# Nanobody design against a TetR family regulator

The target is a TetR family transcriptional regulator from Gammaproteobacteria. The site is mostly helical, with a hydrophobic patch bordered by acidic side chains and arginine-bearing loops. The binder is a 124-residue nanobody.

Target sequence: MSMRARQDAEKQERRASILDAAERVFFAKGYDRATMDDIARQAKLSRGLLYVYFRDKQDILASIVLRAAESLRQRFRDTDRAELRGIDRIEAMGLNYLAFSIEEPNYFDVLTRAASDWLQADTLKDMNAIQICTGEVMDIMVRAINDGLADNSIDPQQVRNPLETALYLRGALHGVIMLTRNFVHRPEELHNVAPASLVEYTICTLSNSIRQR

Starting binder: QVKLEESGGGSVQTGGSLRLTCAASGRTRNVFVMGWFRQAPGKEREFVSGIQLLFGSTGYADSVKGRFTISRDNAKNTVDLQMNSLKPEDTAIYYCAAGQPASAYLTEDRVLYWGQGTQVTVSS

Predicted starting complex, target first:
């Protein structure tokens, strides 16, 4: 390993350590209240050294959003199994999205906030890497739909446009997951429908809506 | 990859009980159903029971309903099959199976991972 390669690896390790500290601060205090001083203290670094790696809090947030998007992308890659029919891959991706929301709740929240708040407010600065990552997730879904049309597991009469179908399925499932999360402490707002039962129904109903009979 | 390891097989007399355990290791985060199939000599492998790991719903073949109970252990990444009131017709190699469908009723075409199998023998 050359001297330059070793120095680059050390910088990447330190950068990752700073992001780990920043995540702890952001997930504990919220992005709006977190400061660069908080992050430096958590990372056990001077402010000066922290600014060598990140210009401001917004740069750090963009890197955390990218990490969250990469985590979701890896989950979708892991369920994109060539031995399964297209419809079965779509169903597995729905289950995987639910599992992501349960197992990585902070990253799920970060992606939700990025889509609704931070992108619209121009808070995020490193948009290209994030967009490439989320685009790949959509490409995996569209490929599964196209493969399902080709293998006769998906009904062509129910798919006007594979990209529109992918967006619809994502939006519908995301909305139901958010509904159950928003009312976790107010079960009467769901009319005492069990949250897990509602999400199971949703995944099955969405999958069946495009399934070839 | 996911590895499935069965344990708890053996020999019992008619009316006895056995408990099978399947332990999953490796990249298990994308496994959504675990269950059991069995194959008696000269017969095709058949579904026995399954459990959906996200929803907790369970499935049973008609031939074992009321006698077998499938359960999961959240901490150990294991699935157990409690087999009560065993009959000679339950004699088979029992295979743990895992896949990604929403239904606890797993079919062979949706199984992604198989265990090596464990022998269950029920004598009269």
């Amino acid at each position: 390993m050359s001297m330059r390669a070793r120095q680059d690896a050390e910088k990447q390790e330190r950068r990752a350590s700073i992001l780990d500290a920043a995540e702890r601060v952001f997930f504990a205090k919220g992005y709006d209240r977190a400061t660069m001083d908080d992050i430096a203290r958590q990372a056990k670094l001077s402010r000066g050294l922290l600014y060598v790696y990140f210009r401001d809090k917004q740069d750090i947030l963009a890197s955390i959003v990218l990490r969250a998007a990469e985590s979701l992308r890896q989950r979708f890659r892991d369920t994109d199994r060539a031995e399964l029919r297209g419809i079965d891959r779509i169903e597995a991706m729905g289950l995987n999205y639910l599992a992501f929301s349960i197992e990585e709740p902070n990253y799920f929240d970060v992606l939700t906030r990025a889509a609704s708040d931070w992108l619209q407010a121009d808070t995020l600065k490193d948009m290209n890497a994030i967009q490439i990552c989320t685009g790949e997730v959509m490409d995996i879904m569209v490929r599964a739909i196209n493969d399902g049309l080709a293998d006769n597991s998906i009904d062509p009469q129910q798919v006007r446009n594979p990209l529109e179908t992918a967006l619809y399925l994502r939006g519908a499932l995301h909305g139901v997951i958010m509904l159950t999360r928003n009312f976790v402490h107010r079960p009467e707002e769901l009319h005492n429908v069990a949250p897990a039962s509602l999400v199971e129904y949703t995944i099955c109903t969405l999958s069946n809506s495009i399934r070839q009979r | 990859q996911v590895k499935l390891e069965e344990s708890g097989g053996g020999s019992v007399q008619t009316g006895g009980s056995l408990r099978l355990t399947c332990a999953a290791s490796g990249r298990t985060r994308n496994v959504f159903v675990m269950g059991w199939f069995r194959q008696a000599p000269g017969k095709e492998r058949e579904f026995v029971s399954g459990i959906q790991l996200l929803f907790g719903s369970t499935g049973y073949a008609d031939s074992v309903k009321g006698r077998f109970t499938i359960s999961r252990d959240n901490a150990k990444n294991t699935v157990d099959l409690q087999m009560n009131s065993l009959k000679p017709e339950d004699t088979a190699i029992y295979y743990c199976a895992a896949g990604q469908p929403a239904s606890a009723y797993l079919t062979e075409d949706r199984v992604l991972y198989w265990g090596q199998g464990t022998q269950v023998t029920v004598s009269s």

Residues are numbered sequentially along each chain, without an antibody numbering scheme. All structures and binding changes here are computed, not measured. Each trial mutates the template, meaning the best design so far, and is compared with it.

## Trial 1: N30→S

Binder N30, in CDR1, hydrogen-bonds to target D78 and rests against D78 and T79. The binder bearing N30→S is predicted to stick far better, and becomes the template.

Serine only grazes those residues, but CDR3 gains contacts: Q100 hydrogen-bonds to the backbone of target T79, and R110 forms a salt bridge with target E91. The smaller side chain may let the binder seat more closely.

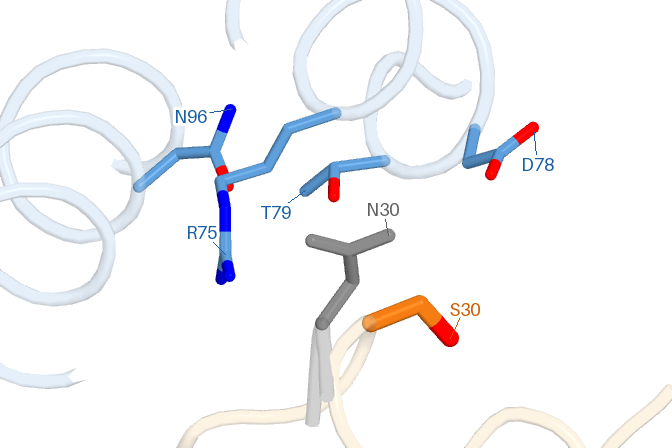
N30→S beside target D78 and T79, with the old side chain gray, the new one orange and target residues blue. Here and below, any dashes link polar atoms that lie close in one sampled model; a bond that most other predictions lack is treated as absent in the text.

## Trial 2: A102→H + Y113→D

In CDR3, A102 contacts target E91 and L95, bonding to E91 through a backbone hydrogen bond, while Y113 hydrogen-bonds to target R81. Modelled binding improves with this pair, and both mutations enter the template.

H102 adds a side-chain hydrogen bond to E91 and reaches target C204. D113 makes a salt bridge with R81, and binder L112 gains a backbone hydrogen bond to that arginine. Both new residues complement their charged partners, but their shares of the gain cannot be separated.

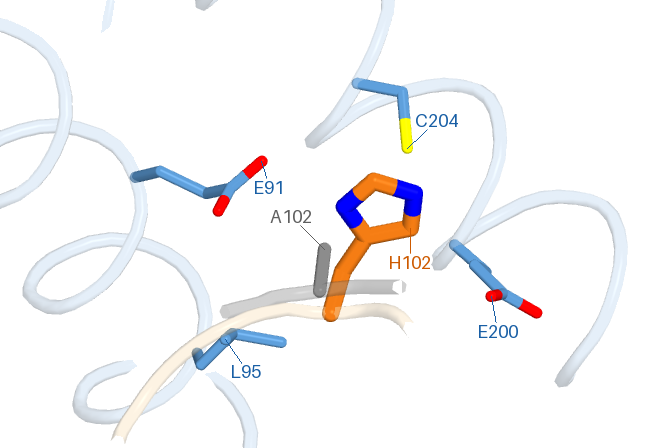
A102→H with target E91, L95, E200 and C204.

## Trial 3: R27→N + R29→N + P101→H

In CDR1, R27 forms a salt bridge with target D78, and R29 pairs with target E104 while lying against the like-charged R75. P101, in CDR3, brushes target E91 and L95. The predicted interaction weakens in this variant, so the template stands.

N27 hydrogen-bonds to the D78 backbone, N29 makes little contact, and H101 hydrogen-bonds to E91. The new bonds may not repay the lost salt bridges and some lost packing nearby.

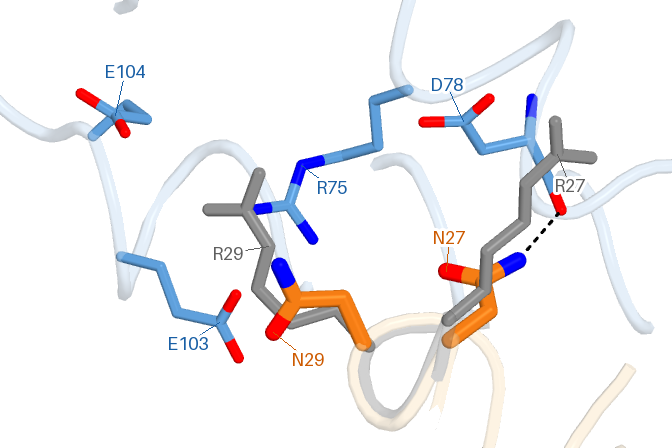
R27→N and R29→N near target R75, D78, E103 and E104.

## Trial 4: R29→Y

Binder R29 sits between attraction to target E104 and repulsion from target R75. With R29→Y, computed binding is about unchanged, and the mutation is not kept.

Tyrosine lies against R75 and D78 and hydrogen-bonds to D78. That bond and the relief from repulsion plausibly offset the missing salt bridge.

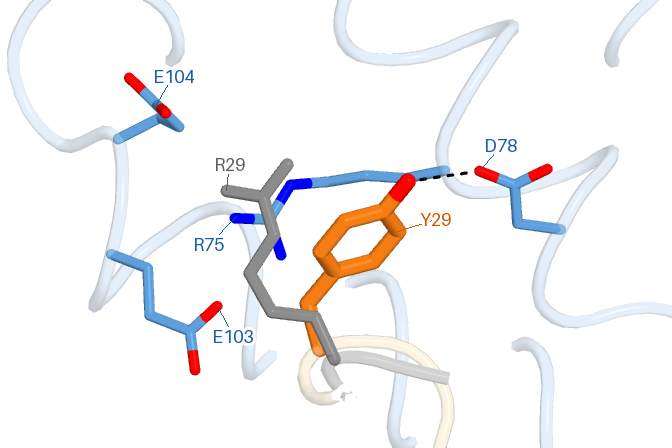
R29→Y near target R75, D78, E103 and E104.

## Trial 5: L112→V

L112, in CDR3, nestles against target R81, E83 and L84, with a backbone hydrogen bond to R81. The predicted grip of the L112→V variant loosens sharply, and the template is retained.

Valine still touches E83 and L84 but loses R81, and binder R110 loses its salt bridge to target E91. In this background, the shorter, branched side chain seems to shift CDR3 away from its polar partners.

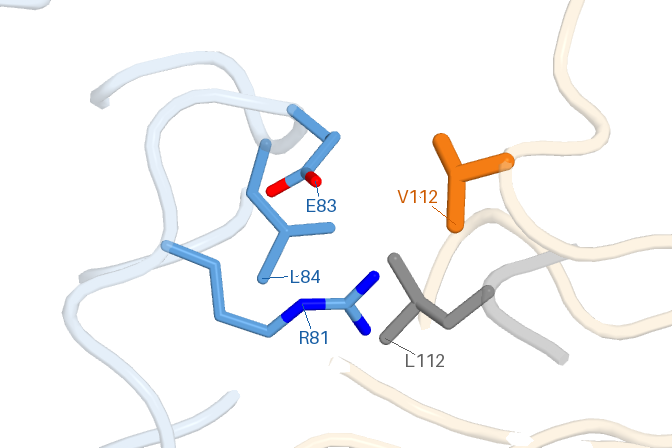
L112→V beside target R81, E83 and L84.

## Trial 6: F32→Y + F55→L

F32, in CDR1, sits on target T79, A92, L95 and N96. F55, in CDR2, covers target L95, L98 and E200. Taking on both mutations brings a large predicted loss of binding, so neither is kept.

The model cannot place this binder reliably, leaving no new contacts to interpret. A hydroxyl at 32 might be hard to bury, or leucine might cover too little of the patch.

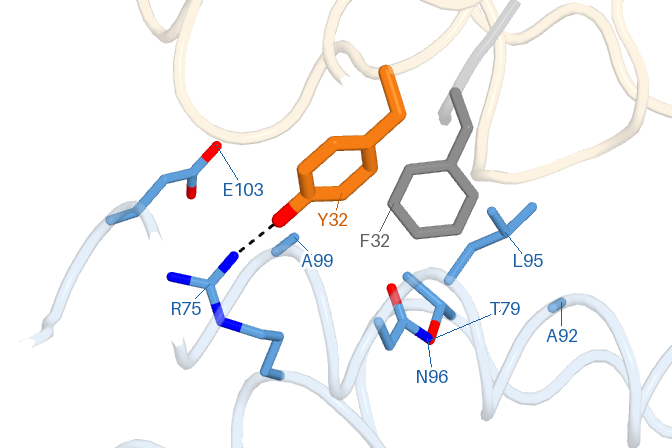
F32→Y with target residues including T79, A92, L95 and N96.

## Trial 7: F32→A + Q52→F

F32 lies over target A92 and L95, whereas Q52, in CDR2, only skims L95. The binder bearing both mutations is expected to stick far worse than the template and is dropped.

No dependable binding arrangement emerges. Alanine could leave a cavity where the ring was, though added bulk at 52 could also interfere.

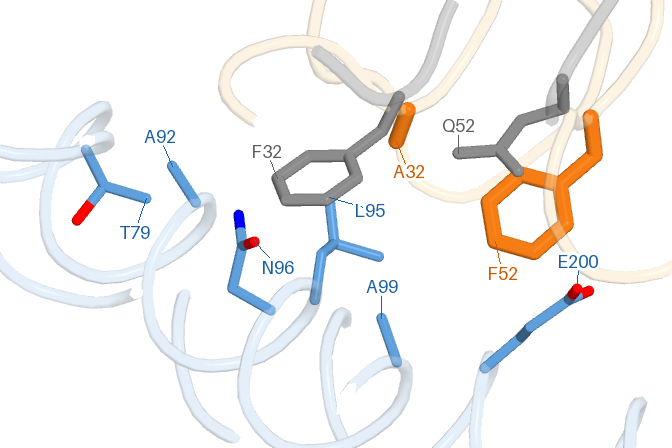
F32→A + Q52→F near target A92, L95 and N96.

## Trial 8: F32→V + R110→H

F32 contacts the hydrophobic patch, and R110, in CDR3, forms salt bridges with target D88 and E91. In the model, this pair hurts binding badly and is set aside.

The binder's position is again uncertain. Valine lacks the ring's broad surface, and histidine is shorter than arginine and mostly neutral, so either could be responsible.

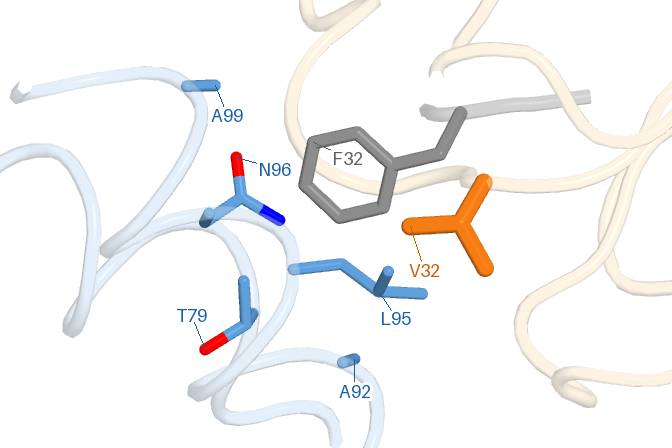
F32→V with target T79, A92, L95, N96 and A99.

## Trial 9: P101→S

Binder P101 makes only glancing contact with target E91 and L95. In the P101→S variant, the predicted interaction is essentially preserved, and the template stays.

Serine is just as peripheral. Binder Q100 picks up target L84, while F32 loses target A92 and H102 loses target L95. These small rearrangements appear to cancel.

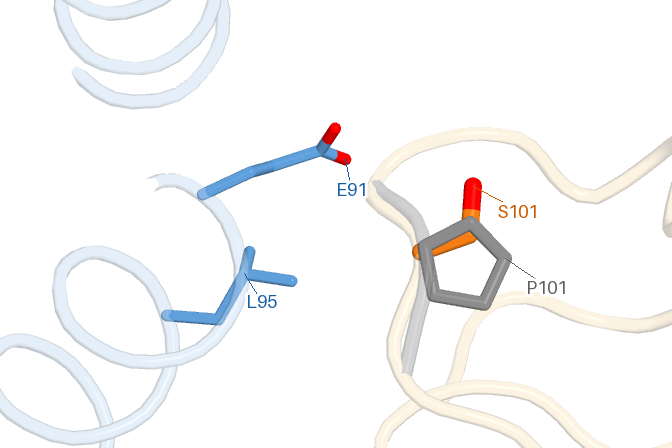
P101→S beside target E91 and L95.

## Trial 10: R29→Y + P101→S + L112→V

These mutations revisit R29 between target R75 and E104, P101 near target E91 and L95, and L112 on the target's R81–L84 loop. Computed binding improves, and all three join the template.

Y29 again hydrogen-bonds to target D78, and S101 remains marginal. This time V112 keeps the backbone hydrogen bond to R81, and binder L54 gains target L98, although D109 approaches the like-charged target D88. Individually, two of these mutations are neutral and one is very costly in the model, so their effects do not simply add. Removing the proline may free CDR3 to accommodate valine, but no variant tests that pair alone.

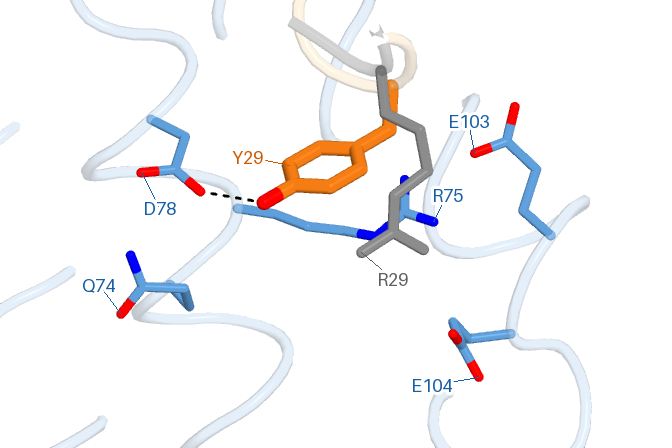
R29→Y among target Q74, R75, D78, E103 and E104.

## Trial 11: L54→Y + S101→G + D109→N

L54, in CDR2, rests on target L95, L98 and A99. In CDR3, S101 hardly engages the target, and D109 lies near target D88. The modelled grip loosens greatly, and the template is unchanged.

Y54 hydrogen-bonds to target E103 but leaves both leucines. G101 stays peripheral and N109 removes the repulsion, yet the backbone hydrogen bonds at binder H102 and V112 disappear. Lost hydrophobic cover or a more flexible CDR3 could explain the drop.

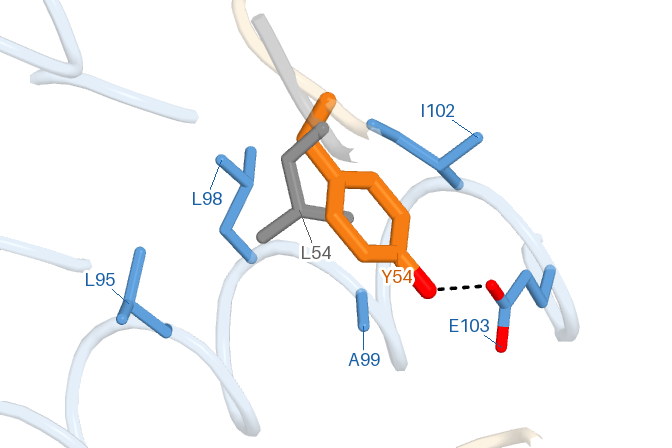
L54→Y near target L95, L98, A99 and E103.

## Trial 12: D113→T

Binder D113 forms a salt bridge with target R81. Swapping it for threonine gives a predicted loss of binding, so aspartate stays.

T113 finds no lasting partner, and neighboring V112 loses its backbone hydrogen bond to R81 and its contact with target L84. The charge pair probably holds this end of CDR3 against the target loop.

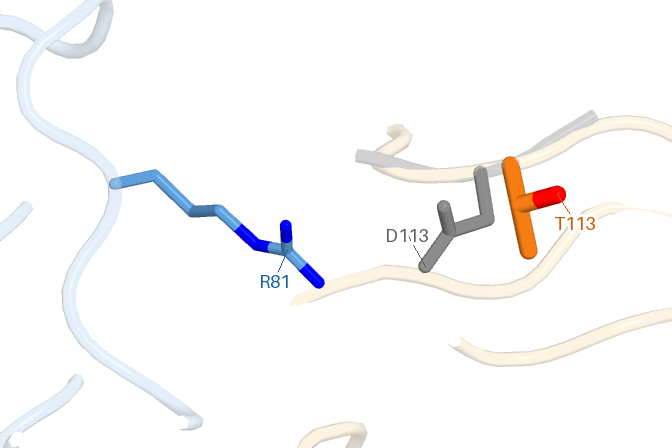
D113→T beside target R81.

## Trial 13: R27→K + F55→Y + H102→Y

R27 pairs with target D78, F55 covers target L95, L98 and E200, and H102 hydrogen-bonds to target E91 and touches C204. The triple mutant is predicted to stick far worse and is not adopted.

K27 preserves the salt bridge. Y55 touches L98 and A196 but leaves L95, as does binder L54. Y102 contacts E91, E200 and C204 without hydrogen-bonding to E91. The tyrosines are therefore the likelier culprits, though neither is tested alone.

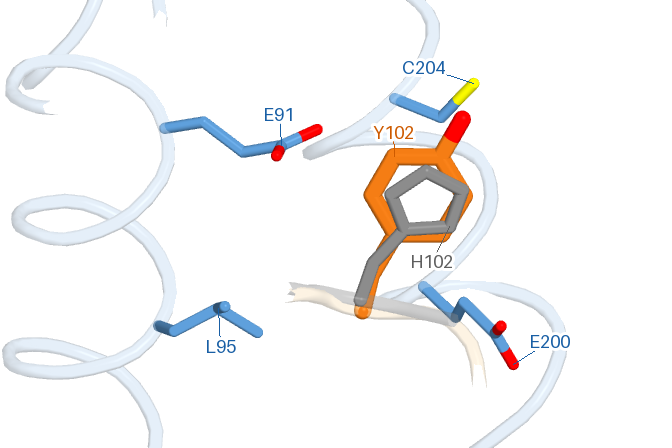
H102→Y with target E91, L95, E200 and C204.

## Trial 14: R27→N + F32→M

R27 supplies the salt bridge to target D78, and F32 fits among target T79, A92, L95 and N96. Together, these mutations greatly reduce computed binding and are discarded.

The model settles on no trustworthy complex. Flexible methionine may be a poor substitute for a flat ring, and the charge at 27 is removed too.

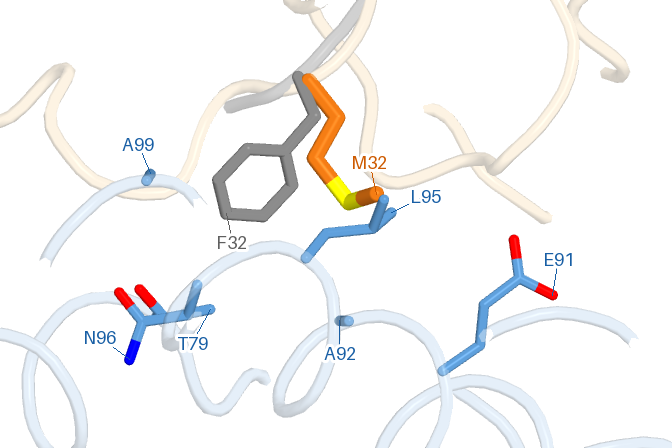
F32→M, laid onto the earlier design's pose, near target T79, A92, L95 and N96.

## Trial 15: R27→T + L54→S

R27 pairs with target D78, while L54 covers target L95, L98 and A99. The predicted interaction is much weaker in this variant, and the template stands.

No reliable placement is found. Small polar residues would be expected to provide neither the charge pairing nor the hydrophobic cover, but the two effects are confounded.

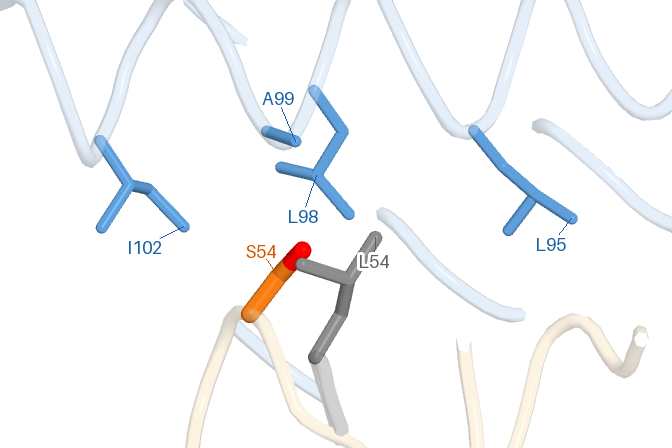
L54→S near target L95, L98, A99 and I102.

## The resulting design

The best design comes from trial 10 and carries R29→Y + N30→S + P101→S + A102→H + L112→V + Y113→D. It is predicted to bind far better than the start, with a confidently modelled interface.

Final binder: QVKLEESGGGSVQTGGSLRLTCAASGRTYSVFVMGWFRQAPGKEREFVSGIQLLFGSTGYADSVKGRFTISRDNAKNTVDLQMNSLKPEDTAIYYCAAGQSHSAYLTEDRVVDWGQGTQVTVSS

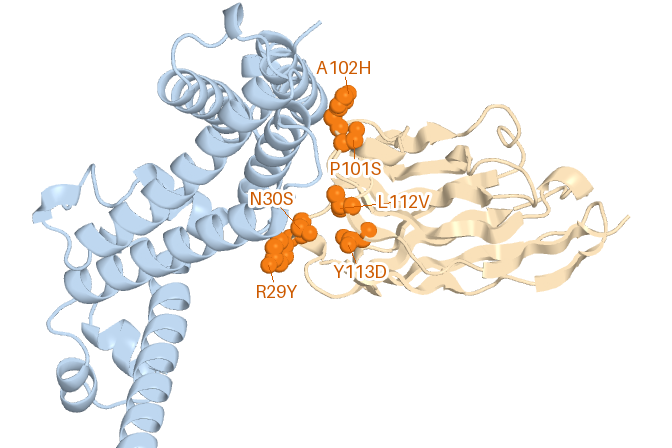
The final complex, with the target pale blue, the binder pale orange and side chains that differ from the start as orange spheres.

## What this target wants

The predictions favor hydrophobic cover of the patch around target L95 by binder F32, L54 and F55. Every variant altering one of these fares far worse, although each also carries another mutation.

Around the patch, they favor complementary polar residues: a positive charge at binder 27 for target D78, histidine at 102 for E91, arginine at 110 for D88 and E91, and aspartate at 113 for R81. Among these, only D113 is tested by itself. Serine is preferred to asparagine at 30, even at the cost of a hydrogen bond.

The predictions argue against shrinking the hydrophobic residues, swapping tyrosine into 54, 55 or 102, and disturbing the CDR3 backbone bonds to E91 and R81. Valine at 112 is favored only in the company of Y29 and S101, so a mutation that looks poor alone can still merit testing in combination.